Mutations in a minibinder against a phage PadR-domain protein

The target is a transcription regulator PadR N-terminal domain-containing protein from an unclassified Caudoviricetes.

Target sequence: MLKTTNSLSLFCLALAKEPISGYNITKQIKSAWSHQQVYRECRRLSDAGLMTYEVKHNNGKPDSKLYTITSEGYRQIDVLVKKFERIINLGRDTPRFLLPALVQLNRSDMITVSATKDLLVLWQNKLIERAQTLKSEINSIKKSGKGFSAECMIYTEKLALNQAMYSSVAYSLRYDLV

Starting binder sequence: MSEDDEEFVAVLRASKDRLRNMPGDFDARGLREFARELLAQVREALARGEMSDAFRRELERYARFLREFERSQ

All structures and outcomes below come from computation, and none is an experimental measurement.

Variant 1. F26W+D27N alters the binder's loop, where F26 lies against target A164 and M165, and D27 hydrogen-bonds to target A164, S167 and S168. Predicted binding is essentially unchanged, so the starting design remains the incumbent. W26 covers the same residues, while N27 keeps only the backbone hydrogen bond to S168, suggesting that the others are dispensable.

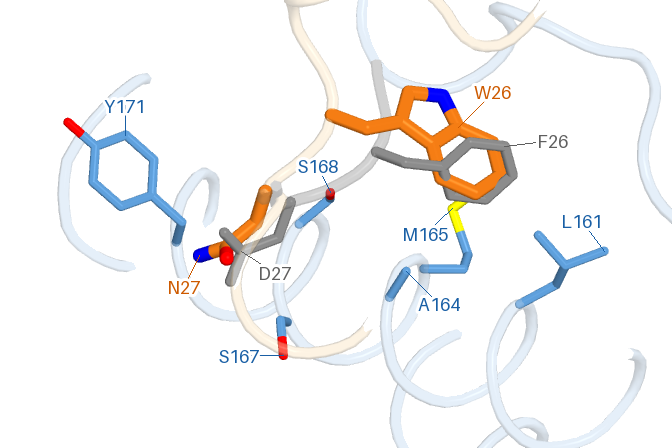
F26W+D27N near target A164, M165, S167 and S168, with old side chains gray, new ones orange and target residues blue. Throughout, dashed lines are the polar contacts of just the one model drawn; a bond that most other predictions lack is treated as absent in the text.

Variant 2. F8N+D27F replaces the helix 1 ring that rests on target F148, S149, A150 and M153, together with the hydrogen-bonding loop aspartate. The variant is predicted to bind much more weakly and has no reliable placement on the target. Lost nonpolar packing at position 8 is a plausible cause, but F27 may also contribute.

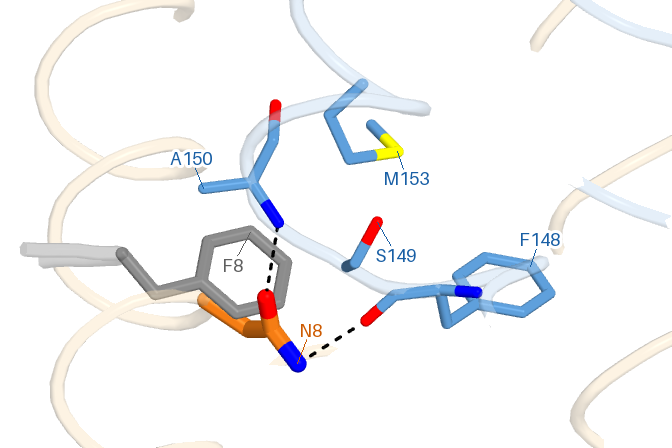
F8N beside target F148, S149, A150 and M153.

Variant 3. E7R+Q41H changes E7 in helix 1, which has no lasting target contact, and Q41 in helix 2, which grazes target G147 and F148. The pair is predicted to bind more tightly and becomes the incumbent. R7 meets target A150, H41 meets M153, and binder D25 gains a salt bridge to target R96, although some packing elsewhere is lost. Either new side chain could underlie the gain.

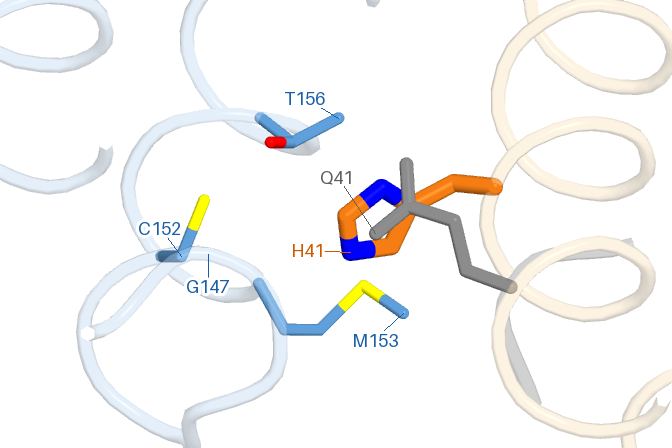
Q41H among target G147, C152, M153 and T156.

Variant 4. R7A+L19K shortens the arginine on target A150 and puts a charge on a helix 1 position that brushes target L161. Much weaker binding is predicted, and the docking is uncertain. The cost may come from lost packing at position 7, from lysine near a nonpolar surface, or from both.

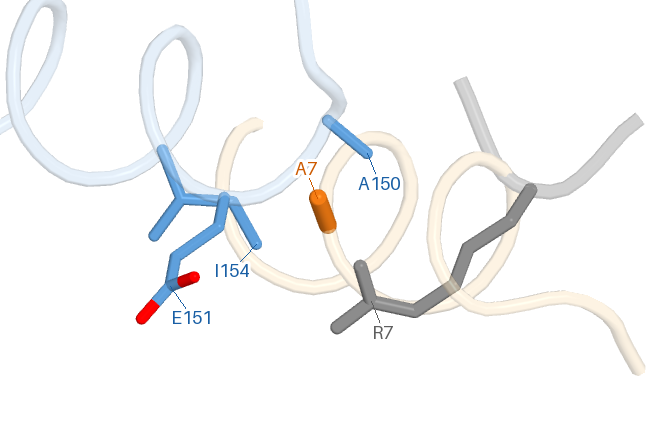
R7A, superposed on the incumbent's pose, near target A150, E151 and I154.

Variant 5. R7E+G24E restores the original glutamate in place of the arginine on target A150 and enlarges a loop glycine lightly touching target F97 and P100. This variant is predicted to bind far more weakly, with no dependable pose. The starting design accommodates E7, so suspicion falls on E24, which may strain the loop, though its effect is not isolated.

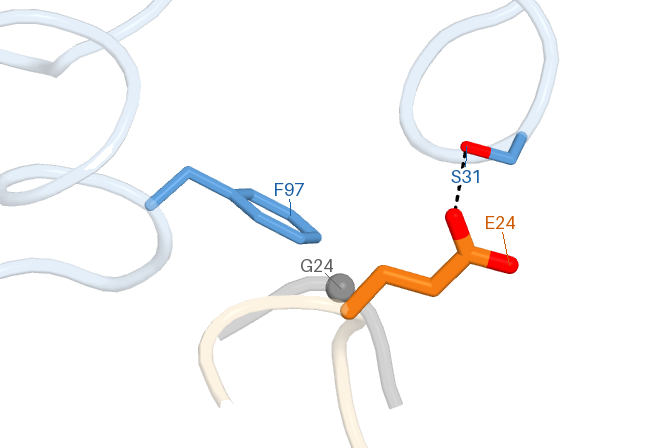
G24E near target S31 and F97.

Variant 6. R29A+L38I acts on helix 2, where R29 has no persistent target contact and L38 sits against target M153, T156 and E157. The prediction is weaker binding, and the incumbent stands. I38 keeps those partners and adds A160, while A29 skims target S167. The contacts do not explain the loss.

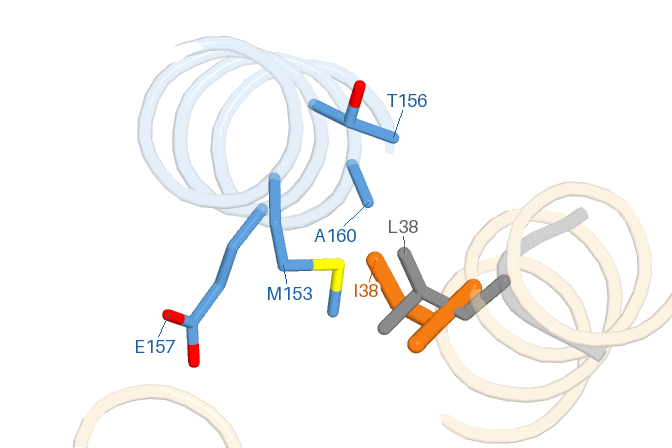
L38I against target M153, T156, E157 and A160.

Variant 7. F8Y+L38K adds a hydroxyl to the ring on target S149, A150 and M153, and charges the position facing target M153, T156 and E157. The binder is predicted to bind much more weakly and cannot be placed with confidence. Both mutations bring polar groups into packed sites, where shedding water is probably costly.

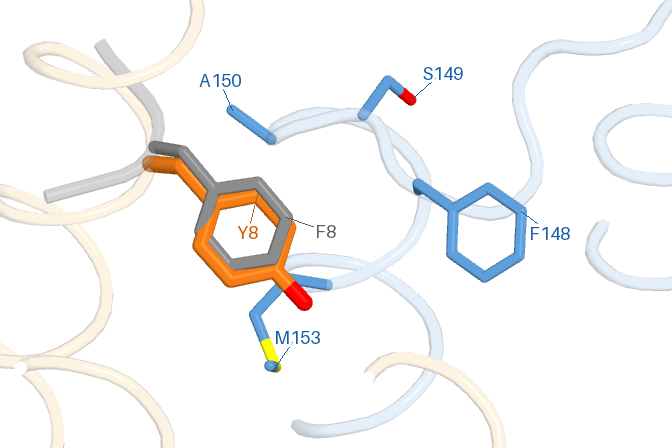
F8Y beside target F148, S149, A150 and M153.

Variant 8. R18Y replaces the helix 1 arginine that forms a salt bridge with target E157. Predicted binding weakens sharply, and no convincing pose emerges. Tyrosine cannot supply the positive charge, so this single mutation suggests that the ion pair matters, although the ring may also fit poorly.

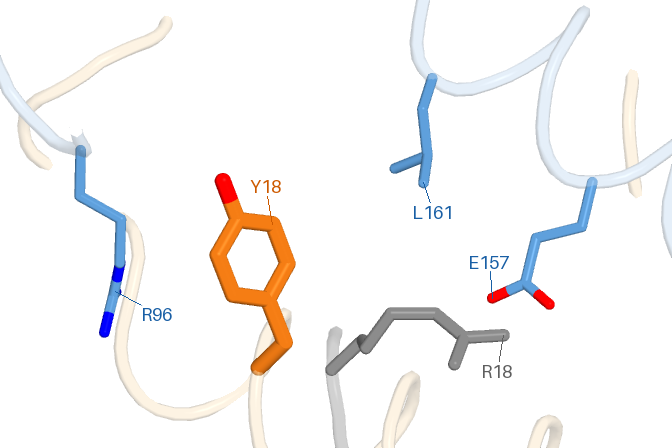
R18Y near target R96, E157 and L161.

Variant 9. F34E puts an acid in place of the helix 2 ring lying on target E157, A160 and L161. It is predicted to bind far more weakly, with the complex left ill-defined. A carboxylate here would probably be partly buried and repelled by E157.

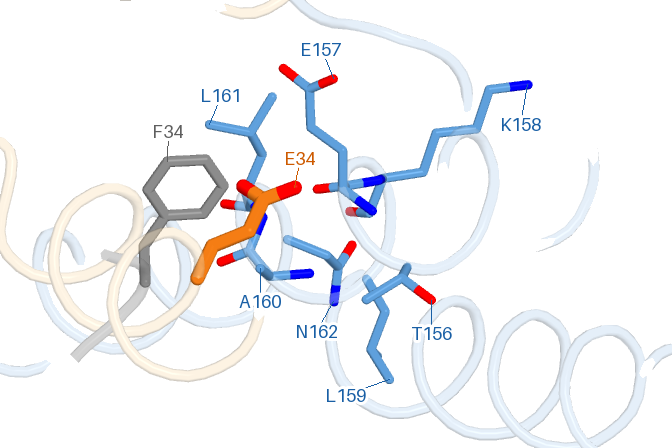
F34E, superposed on the incumbent's pose, near target E157, A160 and L161.

Variant 10. R18Y+G24W again removes the arginine paired with target E157, and adds bulk at the loop glycine beside target F97 and P100. Much weaker binding is predicted, without a trustworthy pose. R18Y does this alone, so the result shows only that W24 does not rescue it.

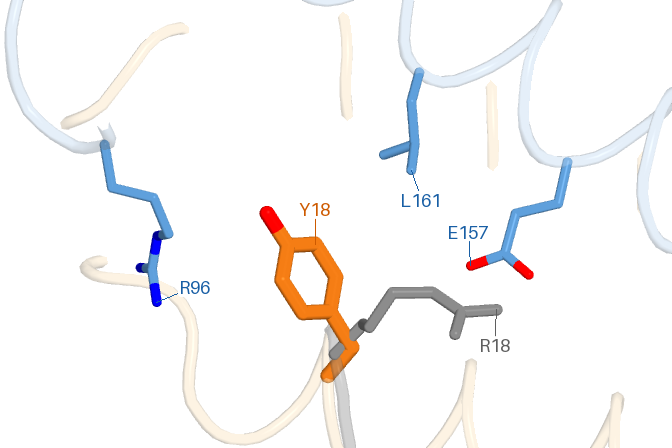
R18Y, superposed on the incumbent's pose, near target R96, E157 and L161.

Variant 11. N21A+L31D changes N21 in helix 1, which makes a backbone hydrogen bond with target R96, and L31 in helix 2, which just reaches target A164. The pair is predicted to bind much more weakly, and its placement is unresolved. Alanine can retain a backbone bond, so a charge at position 31 disturbing local packing is the likelier, though unproven, cause.

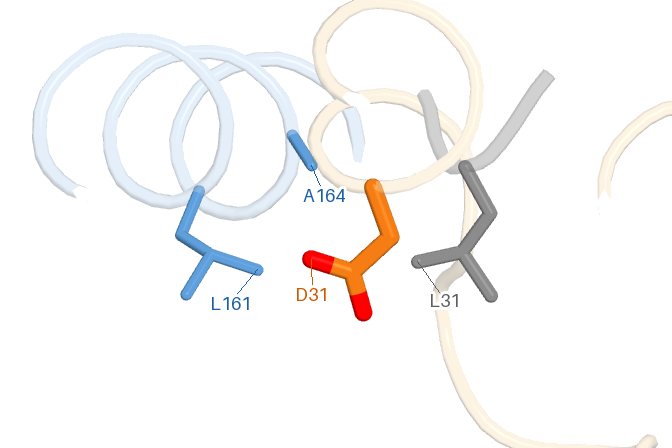
L31D, superposed on the incumbent's pose, near target L161 and A164.

Variant 12. M22D changes a loop methionine in only marginal contact with target R96. Despite the nearby positive charge, predicted binding falls steeply and no credible pose is found. That slight contact does not account for the loss. Methionine may support the loop or the nonpolar surface near target L161, which it touches in the starting design.

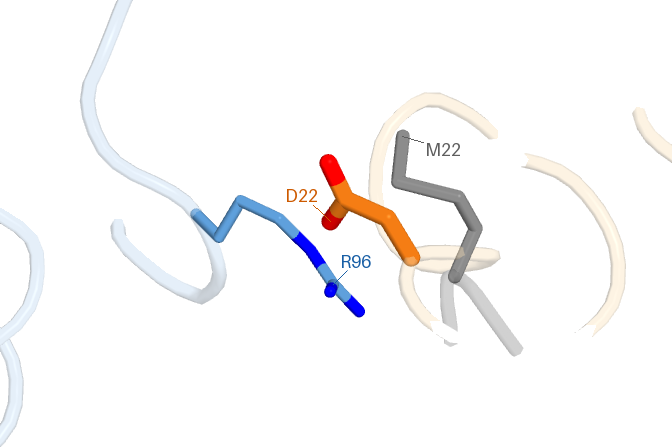
M22D, superposed on the incumbent's pose, near target R96.

Variant 13. V11T+F34G adds a hydroxyl at the helix 1 position against target M153 and I154, and removes the ring on target E157, A160 and L161. The variant is predicted to bind about as well as the incumbent, which is retained. T11, shaped like valine, keeps both partners, while G34 scarcely reaches A160. The F34E penalty therefore seems to reflect the added charge more than the missing ring.

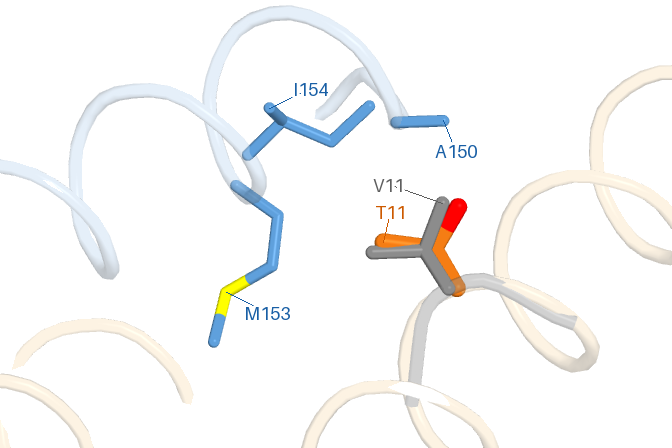
V11T beside target A150, M153 and I154.

Variant 14. D25H replaces the loop aspartate that forms a salt bridge with target R96 and a hydrogen bond to the backbone of target F97. Binding is predicted to be weaker, so the mutation is dropped. H25 only leans on R96, and the loss of both polar links probably explains the decline.

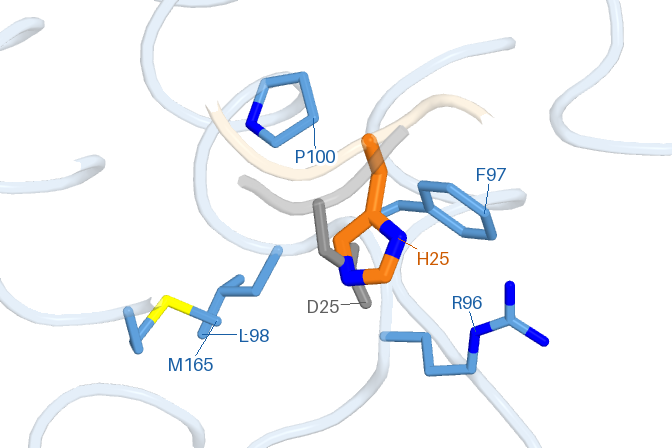
D25H near target R96, F97, L98 and P100.

Variant 15. F34Y+E37I alters two helix 2 residues, the ring on target E157, A160 and L161 and a glutamate at the edge of target A160. The pair is predicted to bind much more tightly and takes over as the incumbent. Y34 keeps the ring's packing and adds a hydrogen bond to E157, while I37 covers target A160 and Q163. Binder D4 also engages target S149 and A150. The new hydrogen bond and the swap of an acid for nonpolar surface may both help, but their shares are unknown.

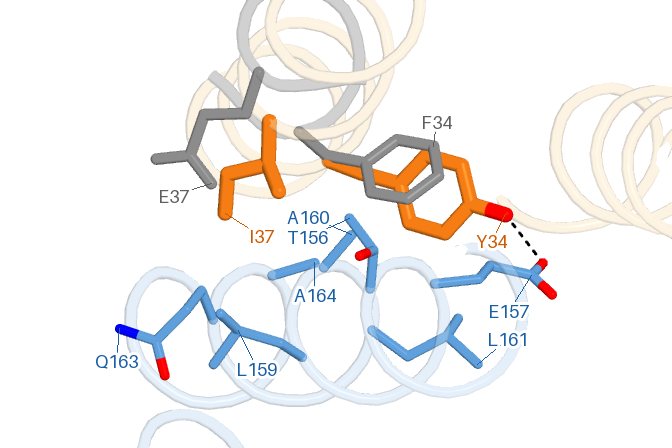
F34Y+E37I against target E157, A160, L161 and Q163.

Variant 16. F26G removes the loop ring resting on target A164 and M165. The variant is predicted to bind more tightly and is the new incumbent. G26 hardly contacts target F97, but its neighbors shift: binder M22 moves from target L161 to F97, binder P23 meets L161, and binder R18 packs against target E157. Glycine probably lets the loop settle differently, a change that outweighs the loss of D25's salt bridge to target R96.

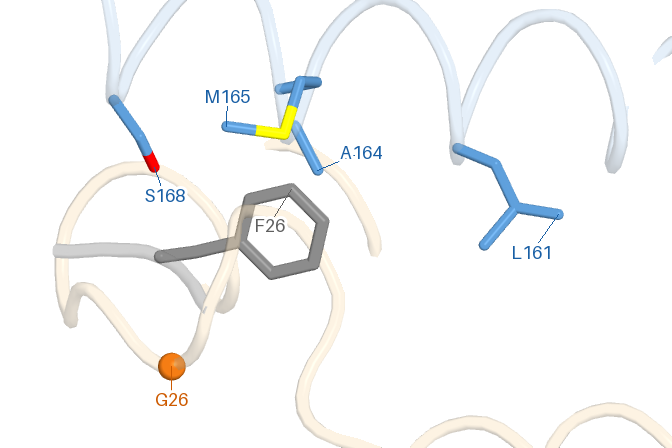
F26G near target L161, A164, M165 and S168.

Variant 17. R7N+D27S shortens the residues lying on target A150 and S168, respectively. Weaker binding is predicted, and neither mutation is kept. S27 hydrogen-bonds to S168, but N7 nearly loses A150, and the packing gained by binder R18, M22 and P23 in variant 16 disappears. Those losses may outweigh the new bond.

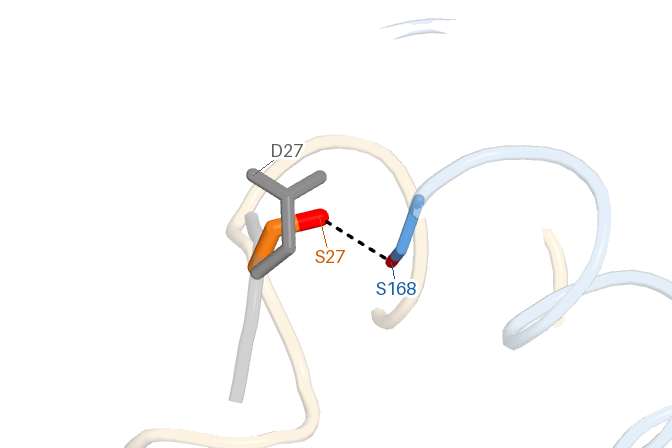
D27S beside target S168.

Variant 18. L12Y+G24A enlarges a helix 1 leucine on target M153 and the loop glycine that makes a backbone hydrogen bond with target S168. The result is predicted to bind far more weakly, leaving the incumbent in place. Y12 only grazes M153, A24 has no stable contact, and binder R18, M22 and P23 again lose the packing gained in variant 16. Crowding at position 12 or a less flexible loop could be responsible.

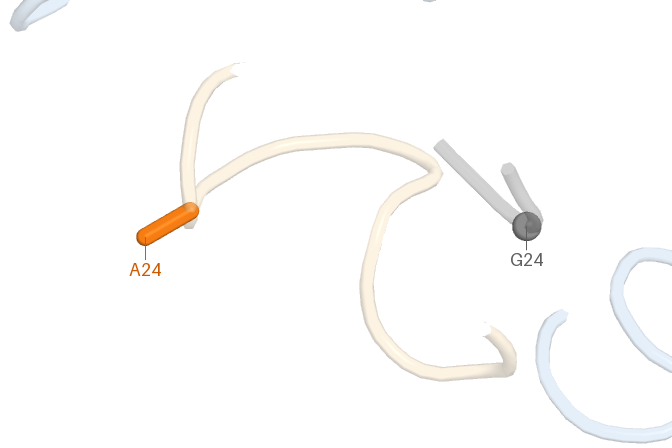
G24A, with the earlier binder superposed on the variant's pose and no target residue close enough to draw.

The best design is variant 16, which carries E7R+F26G+F34Y+E37I+Q41H. It has a confidently modelled interface and is predicted to bind much more tightly than the starting design.

Final binder sequence: MSEDDERFVAVLRASKDRLRNMPGDGDARGLREYARILLAHVREALARGEMSDAFRRELERYARFLREFERSQ

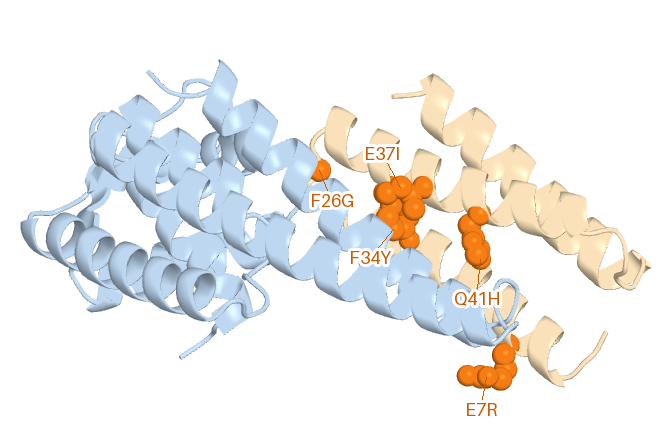
The final complex, with the target pale blue, the binder pale orange and side chains that differ from the start as orange spheres.

The predictions favor a binder that pairs target E157 with arginine at position 18 and a tyrosine hydroxyl at 34, surrounded by nonpolar packing. Binder F8, V11 and L12 cover target M153 and its neighbors, with threonine apparently tolerated at 11, while I37 and L38 cover target A160. Binder R7 and H41 add peripheral contacts, though their benefit is seen only jointly.

In the binder's loop, the predictions favor methionine at 22, glycine at 26, and an aspartate at 25 that hydrogen-bonds to the backbone of target F97, L98 and L99. They disfavor acids at 22 and 34, tyrosine at 18 and histidine at 25. Evidence from paired mutations argues more tentatively for keeping G24 and for avoiding polar groups at 8 and charges at 19, 31 and 38.